# Side-chain replacements in a minibinder against thymopoietin

The target is thymopoietin, possibly a single domain of it: MAYKAKITFRDLQDNEYIYQVGEVYPREGYEPSKERVAEVLEKGGIEPVEPSKELTVKELKAKLDEAGIEYDAKAKKADLEELLKDAEEV

The starting minibinder is: SNYYRRRADKALDELEKFAKSPEAKGMSKEELGRRGAEIVKKKLGLSDRDIAKARDLIRKFAVAIRKEFALARGYRPILAKKLEKILKANQ

Predicted structure:
């Protein structure tokens, strides 16, 4: 599981290294305990880096429905993605 | 505000009629977009520079009319809003 710094914070257990917002946690060469990672998570210092989550067809349709935009029920995923993008950019 | 939307809608009615025509059936996506853009430009009295701002949406709408009418119904209000903004900016 990879994480990124959510805020700028000093890590007392990593020689007081200062993580910047968006920096990968843990930094290369540092292996925090599972308990330490949980503590930093609980304090809101880091958040999981999930793979860029691609929206499912179901989620795309839900967003289009919320926006009041019609689409073909059998439309390809790519068409739904493009339609949503175009709607948001106007 | 309602004036520019009605003008945009009238231009889109013409574009839809063209895209449904037998002439449009065999066109490439690029040619469909080019011909569609000229129709809207002429109807609304827009410059080449202004119509270029909507050319991609015009192509997508025209292609959708020819291929997937439900998708075209989704694109129509998006394109109408775009054309409305272009028309208002020319005040």

All structures and outcomes here come from computational prediction of the binding interface, and none is measured.

1. Is binding to the target enhanced by leucine in place of the binder's Lys81? Result: No, predicted binding is essentially unaltered, and the starting design remains the parent, the design on which the next step builds. In helix 4 of the binder, lysine and leucine both rest against the target's Val90. The contact probably needs only a stretch of hydrocarbon, which the stem of lysine supplies about as well as leucine does.

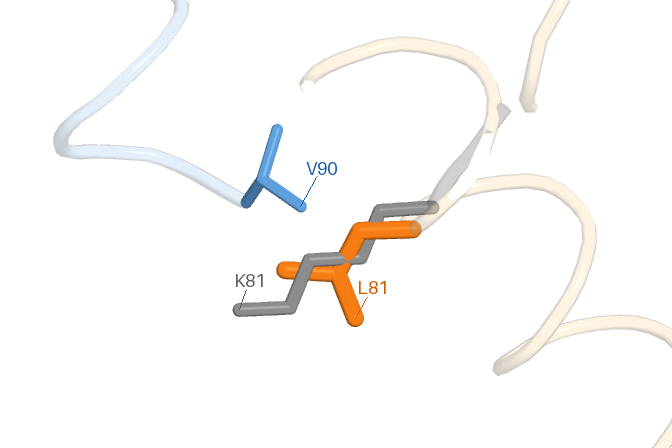
Leucine in place of Lys81 beside target Val90, with the old side chain gray, the new one orange and the target's residues blue. Throughout, dashed lines are the polar contacts of just the one model drawn; the description keeps to bonds found in a majority of the models.

2. Would glycine in place of the binder's Ala70 make a stronger or a weaker candidate? Result: Stronger, by the prediction, and this variant becomes the parent. Alanine, in helix 4, lies against the target's Asp72, whereas glycine only grazes it. Less contact can therefore make a better design. Removing the methyl group may relieve crowding or let the backbone settle more comfortably.

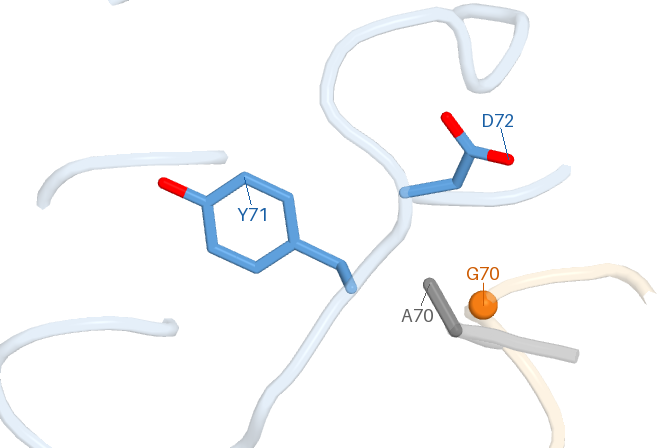
Glycine in place of Ala70, with target Tyr71 and Asp72.

3. With lysine in place of Tyr75, does the binder retain less affinity than the parent? Result: Yes, it is predicted to retain far less, so tyrosine stays. From helix 4, tyrosine lies against the target's Leu83 and Asp86 and hydrogen bonds to the latter. Lysine instead forms salt bridges with target Glu82 and Asp86, while the binder's Lys60 loses its bridge to Glu82. The new charge pairs apparently cannot repay the loss of the ring, and may compete with an existing pair.

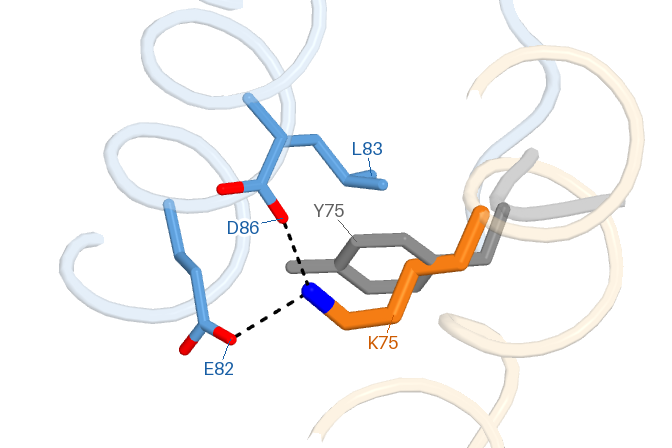
Lysine in place of Tyr75, with target Glu82, Leu83 and Asp86.

4. Does the binder hold the target more tightly with histidine in place of its Gly74? Result: No, far less tightly in the model, and the parent stands. This helix 4 glycine lightly brushes the target's Ile69, Glu70 and Leu83. With histidine, the binder cannot be placed reliably on the target, so there are no new contacts to interpret. A plausible inference is that the ring has too little room.

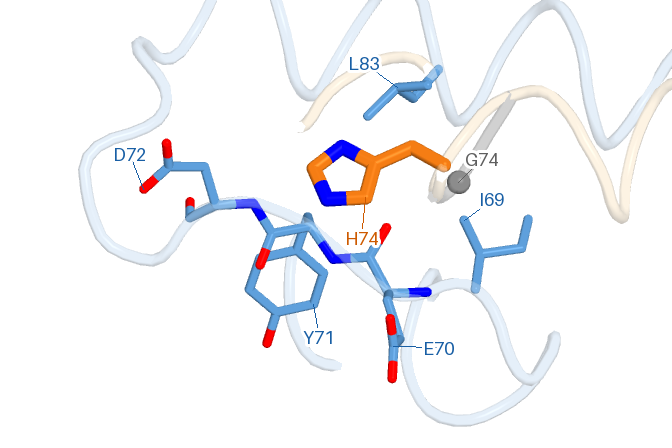
Histidine in place of Gly74, with target Ile69, Glu70, Tyr71, Asp72 and Leu83.

5. How does the binder fare with isoleucine in place of Lys60? Result: It is predicted to underperform the parent by a wide margin and is set aside. Lys60 reaches from helix 3 to lie along the target's Glu82 and form salt bridges with Glu82 and Asp86. Isoleucine is shorter and uncharged, and the variant yields no trustworthy bound arrangement. The likely cost is the loss of a positive partner for these acids.

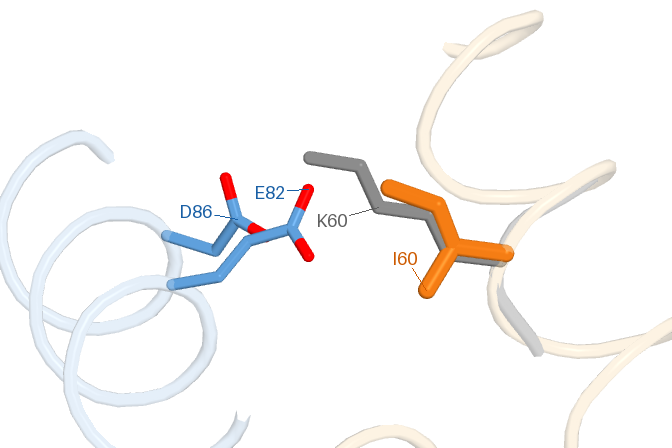
Isoleucine in place of Lys60, overlaid on the parent's pose, with target Glu82 and Asp86.

6. Is binding enhanced by valine in place of the binder's Tyr75? Result: No, computed binding is greatly diminished, and tyrosine is kept. The model no longer settles on a dependable complex. Valine is hydrophobic, but it has no hydroxyl to offer the target's Asp86 and is probably too short to cover target Leu83 as the ring does.

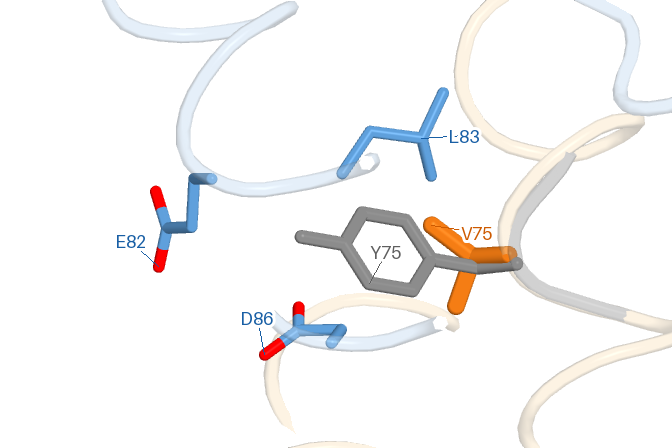
Valine in place of Tyr75, with target Glu82, Leu83 and Asp86.

7. Would phenylalanine in place of the binder's Lys60 give a stronger or a weaker candidate? Result: Much weaker, the prediction suggests, so lysine remains. As with isoleucine, the binder's position on the target becomes uncertain. Since a large aromatic group fails as a branched aliphatic one does, bulk seems no substitute for the charge that pairs with the target's Glu82 and Asp86.

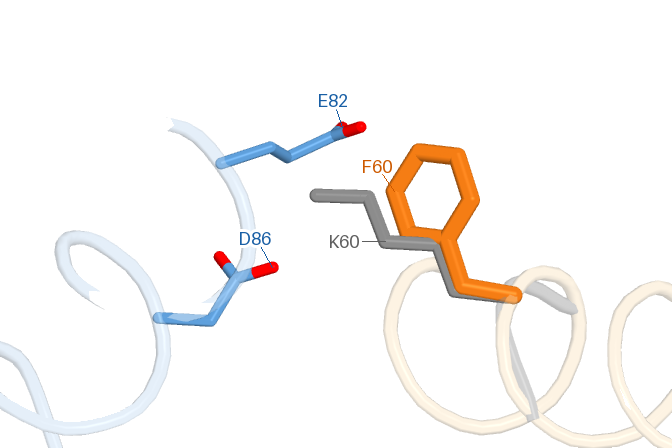
Phenylalanine in place of Lys60, overlaid on the parent's pose, with target Glu82 and Asp86.

8. With phenylalanine in place of Lys85, does the binder retain less affinity than the parent? Result: No, its predicted affinity is about the same, and the parent is unchanged. This helix 4 lysine only skims the target's Val90, and phenylalanine finds no lasting contact. The position seems too peripheral for an added hydrophobic group to be useful.

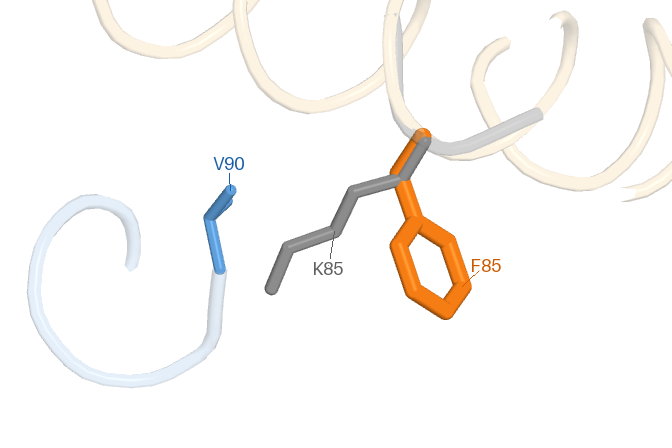
Phenylalanine in place of the binder's Lys85, with target Val90.

9. Does lysine in place of the binder's Ile78 give tighter binding than the parent has? Result: No, modelled binding is far looser, and isoleucine stays. Ile78, in helix 4, nestles among the target's Ile69, Asp86, Ala87 and Val90, while the lysine variant has no reliable docked structure. Despite the nearby aspartate, this patch is mostly nonpolar, and burying a charge in it is probably costly.

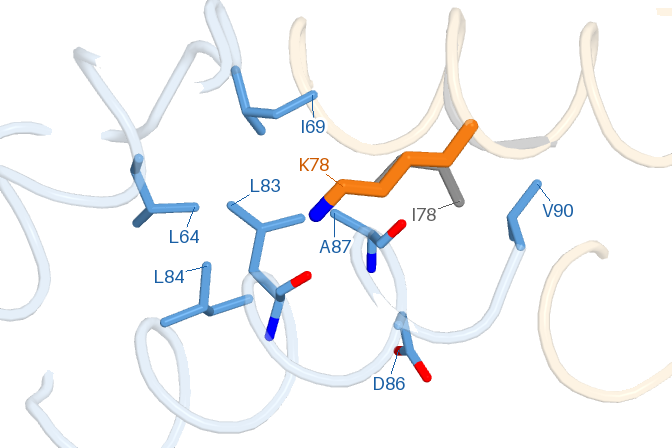
Lysine in place of Ile78, overlaid on the parent's pose, with target residues including Ile69, Asp86, Ala87 and Val90.

10. How does threonine in place of the binder's Ile65 affect the design? Result: It is predicted to outperform the parent and is carried forward. Neither residue at this helix 3 position keeps a steady contact with the target, so the contacts do not explain the gain. The smaller, more polar threonine might act through the binder's own fold, but that is conjecture.

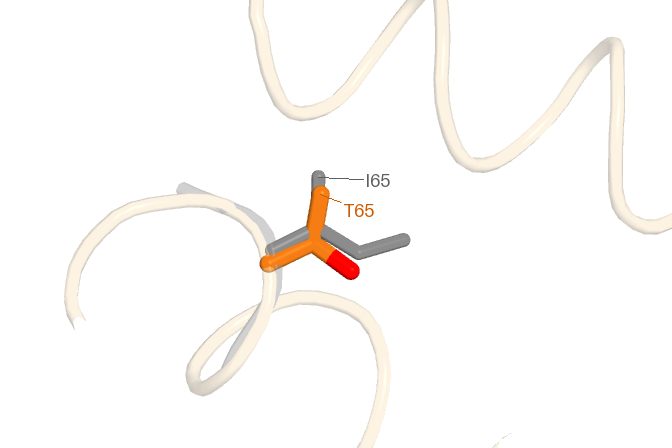
Threonine in place of Ile65, with no target residue near enough to be drawn.

11. Is binding enhanced by histidine in place of the binder's Gly70? Result: No, it is predicted to be diminished, so glycine is retained. In the parent, glycine makes glancing contact with the target's Glu70, Tyr71 and Asp72. Histidine leans on Asp72, as alanine does in the starting design, and the binder's Arg73 loses its salt bridge to target Glu70. Both side chains do worse than glycine, perhaps because they hold this part of the helix away from the target.

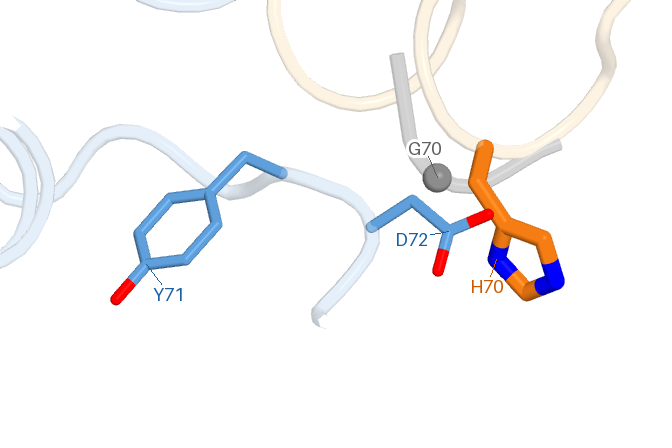
Histidine in place of Gly70, with target Tyr71 and Asp72.

12. Would alanine in place of the binder's Gly74 make a stronger or a weaker candidate? Result: Weaker, it seems from the model, and the replacement is dropped. The methyl group presses on the target's Leu83, which glycine only brushes. Meanwhile the binder's Arg73 stops lying against target Glu70, and the binder's Asp56 comes near the like charge of target Asp86. Even a small side chain here appears to shift how the two proteins meet.

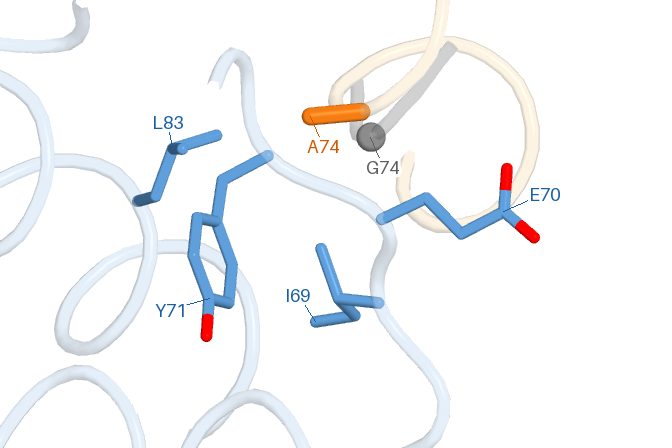
Alanine in place of Gly74, with target Ile69, Glu70, Tyr71 and Leu83.

13. With phenylalanine in place of Tyr75, does the binder retain less affinity than the parent? Result: Yes, its computed affinity is much lower, and tyrosine stays. Phenylalanine still meets the target's Leu83 but loses both the packing and the hydrogen bond with target Asp86. Only a hydroxyl distinguishes these side chains. Taken with lysine and valine, this suggests that the site needs the ring and its hydrogen-bond donor together.

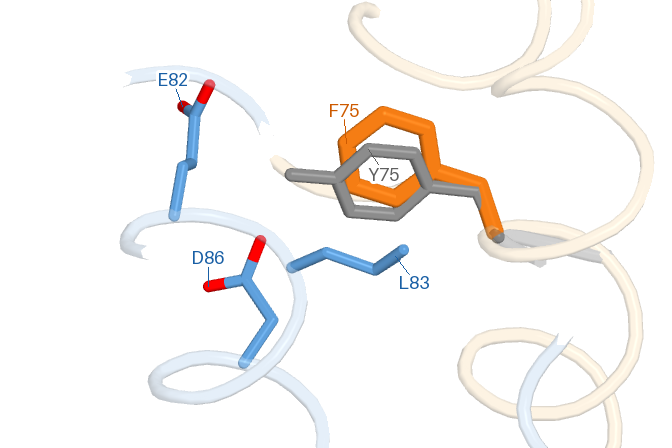
Phenylalanine in place of Tyr75, with target Glu82, Leu83 and Asp86.

14. Does the binder hold the target more tightly with asparagine in place of its Leu71? Result: Yes, far more tightly by the prediction, and this is the new parent. Leucine, in helix 4, sits against the target's charged Asp79. Asparagine instead contacts target Tyr71 and Leu83 and hydrogen bonds to the backbone of target Asp72. Its neighbours gain too: the binder's loop residue Phe69 now rests on target Ala75 and Asp79, and the backbone of binder Gly70 hydrogen bonds to target Asp72. The compact amide probably suits the exposed backbone of this target loop and lets the whole segment seat more closely.

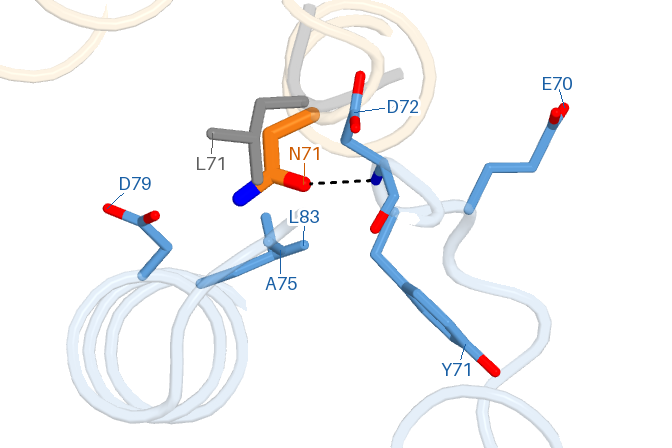
Asparagine in place of Leu71, with target residues including Tyr71, Asp72, Ala75, Asp79 and Leu83.

15. How does tyrosine in place of the binder's Gly74 compare with the parent? Result: It is expected to fall far short, so glycine remains. In this parent, Gly74 forms a backbone-to-backbone hydrogen bond with the target's Glu70. With tyrosine, no credible complex emerges. Such a close approach of the main chains probably leaves no space for a side chain, which also fits the histidine and alanine results.

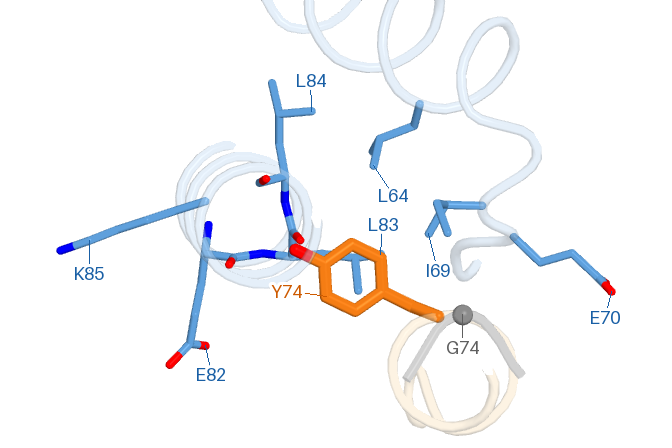
Tyrosine in place of Gly74, overlaid on the parent's pose, with target residues including Ile69, Glu70 and Leu83.

16. Is binding enhanced by lysine in place of the binder's Asn71? Result: No, predicted binding is sharply diminished, and asparagine is kept. Lysine trades asparagine's packing and its bond to the target backbone for salt bridges with target Asp79 and Glu82. Elsewhere, binder Ile78 gains contact with target Leu83, and binder Lys85 hydrogen bonds to the backbone of target Val90. However, binder Phe69 comes away from target Asp72, Ala75 and Asp79. The close fit at the target loop seems to be worth more than all these additions.

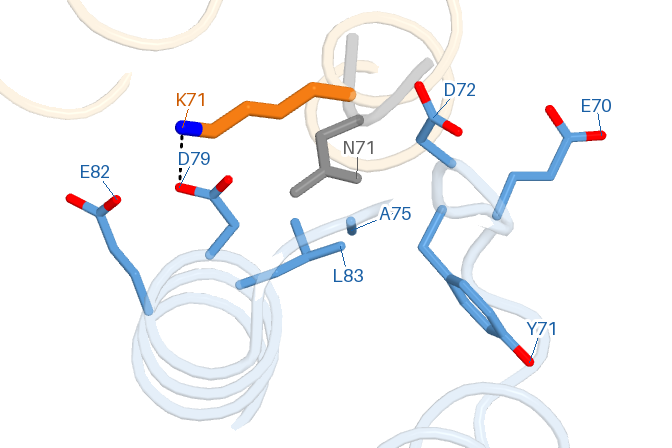
Lysine in place of Asn71, with target residues including Tyr71, Asp72, Asp79, Glu82 and Leu83.

17. Would glutamine in place of the binder's Glu68 make a stronger or a weaker candidate? Result: Neither, as the two are computed to be about equivalent, and the parent stands. Both residues at this loop position make only faint contact with the target's Asp72. In the starting design Glu68 lies near the like charges of target Asp72 and Asp79, but in the current parent there may be little repulsion left for a neutral amide to relieve.

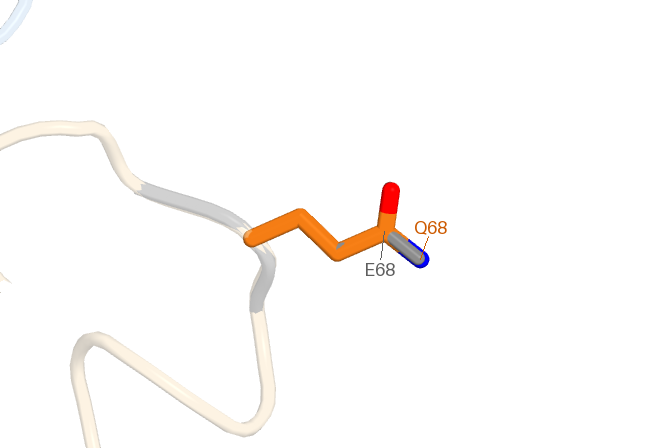
Glutamine in place of Glu68, with no target residue near enough to be drawn.

18. With histidine in place of Asn71, does the binder retain less affinity than the parent? Result: Yes, far less according to the model, so asparagine stays. Histidine keeps contact with the target's Tyr71 but loses target Leu83 and the hydrogen bond to the backbone of target Asp72. The binder's Phe69 again parts from target Asp72, Ala75 and Asp79. Polarity alone is apparently insufficient: asparagine seems to offer a combination of size and donor geometry that leucine, lysine and histidine lack.

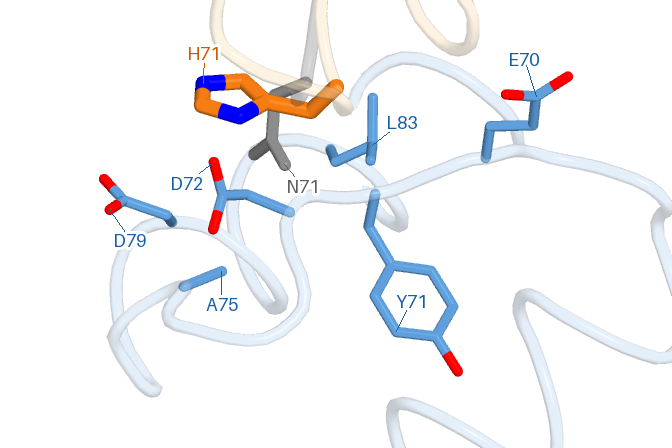
Histidine in place of Asn71, with target residues including Tyr71, Asp72, Ala75, Asp79 and Leu83.

The best design comes from step 14 and is predicted to bind far better than the start, with a confidently modelled interface. It carries threonine in place of Ile65, glycine in place of Ala70 and asparagine in place of Leu71.

Its sequence is: SNYYRRRADKALDELEKFAKSPEAKGMSKEELGRRGAEIVKKKLGLSDRDIAKARDLIRKFAVATRKEFGNARGYRPILAKKLEKILKANQ

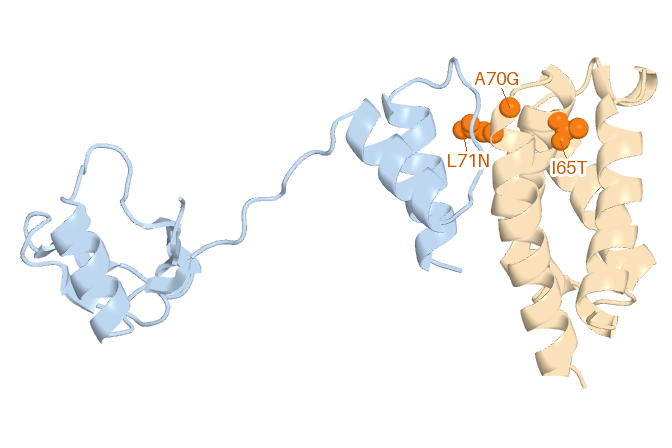
The whole final complex, with the target pale blue, the binder pale orange and the side chains that differ from the start as orange spheres.

What, then, does this target want from a binder? Along the target's loop from Ile69 to Asp72, the predictions favor close approach and hydrogen bonds involving the backbone. That means glycine at binder positions 70 and 74 and asparagine at 71. In this arrangement binder Phe69 covers target Asp72, Ala75 and Asp79, and binder Arg73 pairs with target Glu70, although neither is tested by replacement.

Along the target's helix, the predictions favor a positive charge at binder position 60, where lysine meets target Glu82 and Asp86. They also favor tyrosine at binder position 75, with its ring on target Leu83 and its hydroxyl at Asp86, and a hydrophobic residue such as isoleucine at binder position 78. Threonine is preferred to isoleucine at binder position 65 for reasons the contacts do not show, while positions 68, 81 and 85 tolerate the replacements tried without benefit.

The predictions argue against adding side chains at binder positions 70 and 74, making 60 hydrophobic, charging 78, removing the ring or hydroxyl at 75, or putting a larger residue at 71. Acidic as this target surface is, new salt bridges are disfavored where they displace a well-fitted, hydrogen-bonding side chain.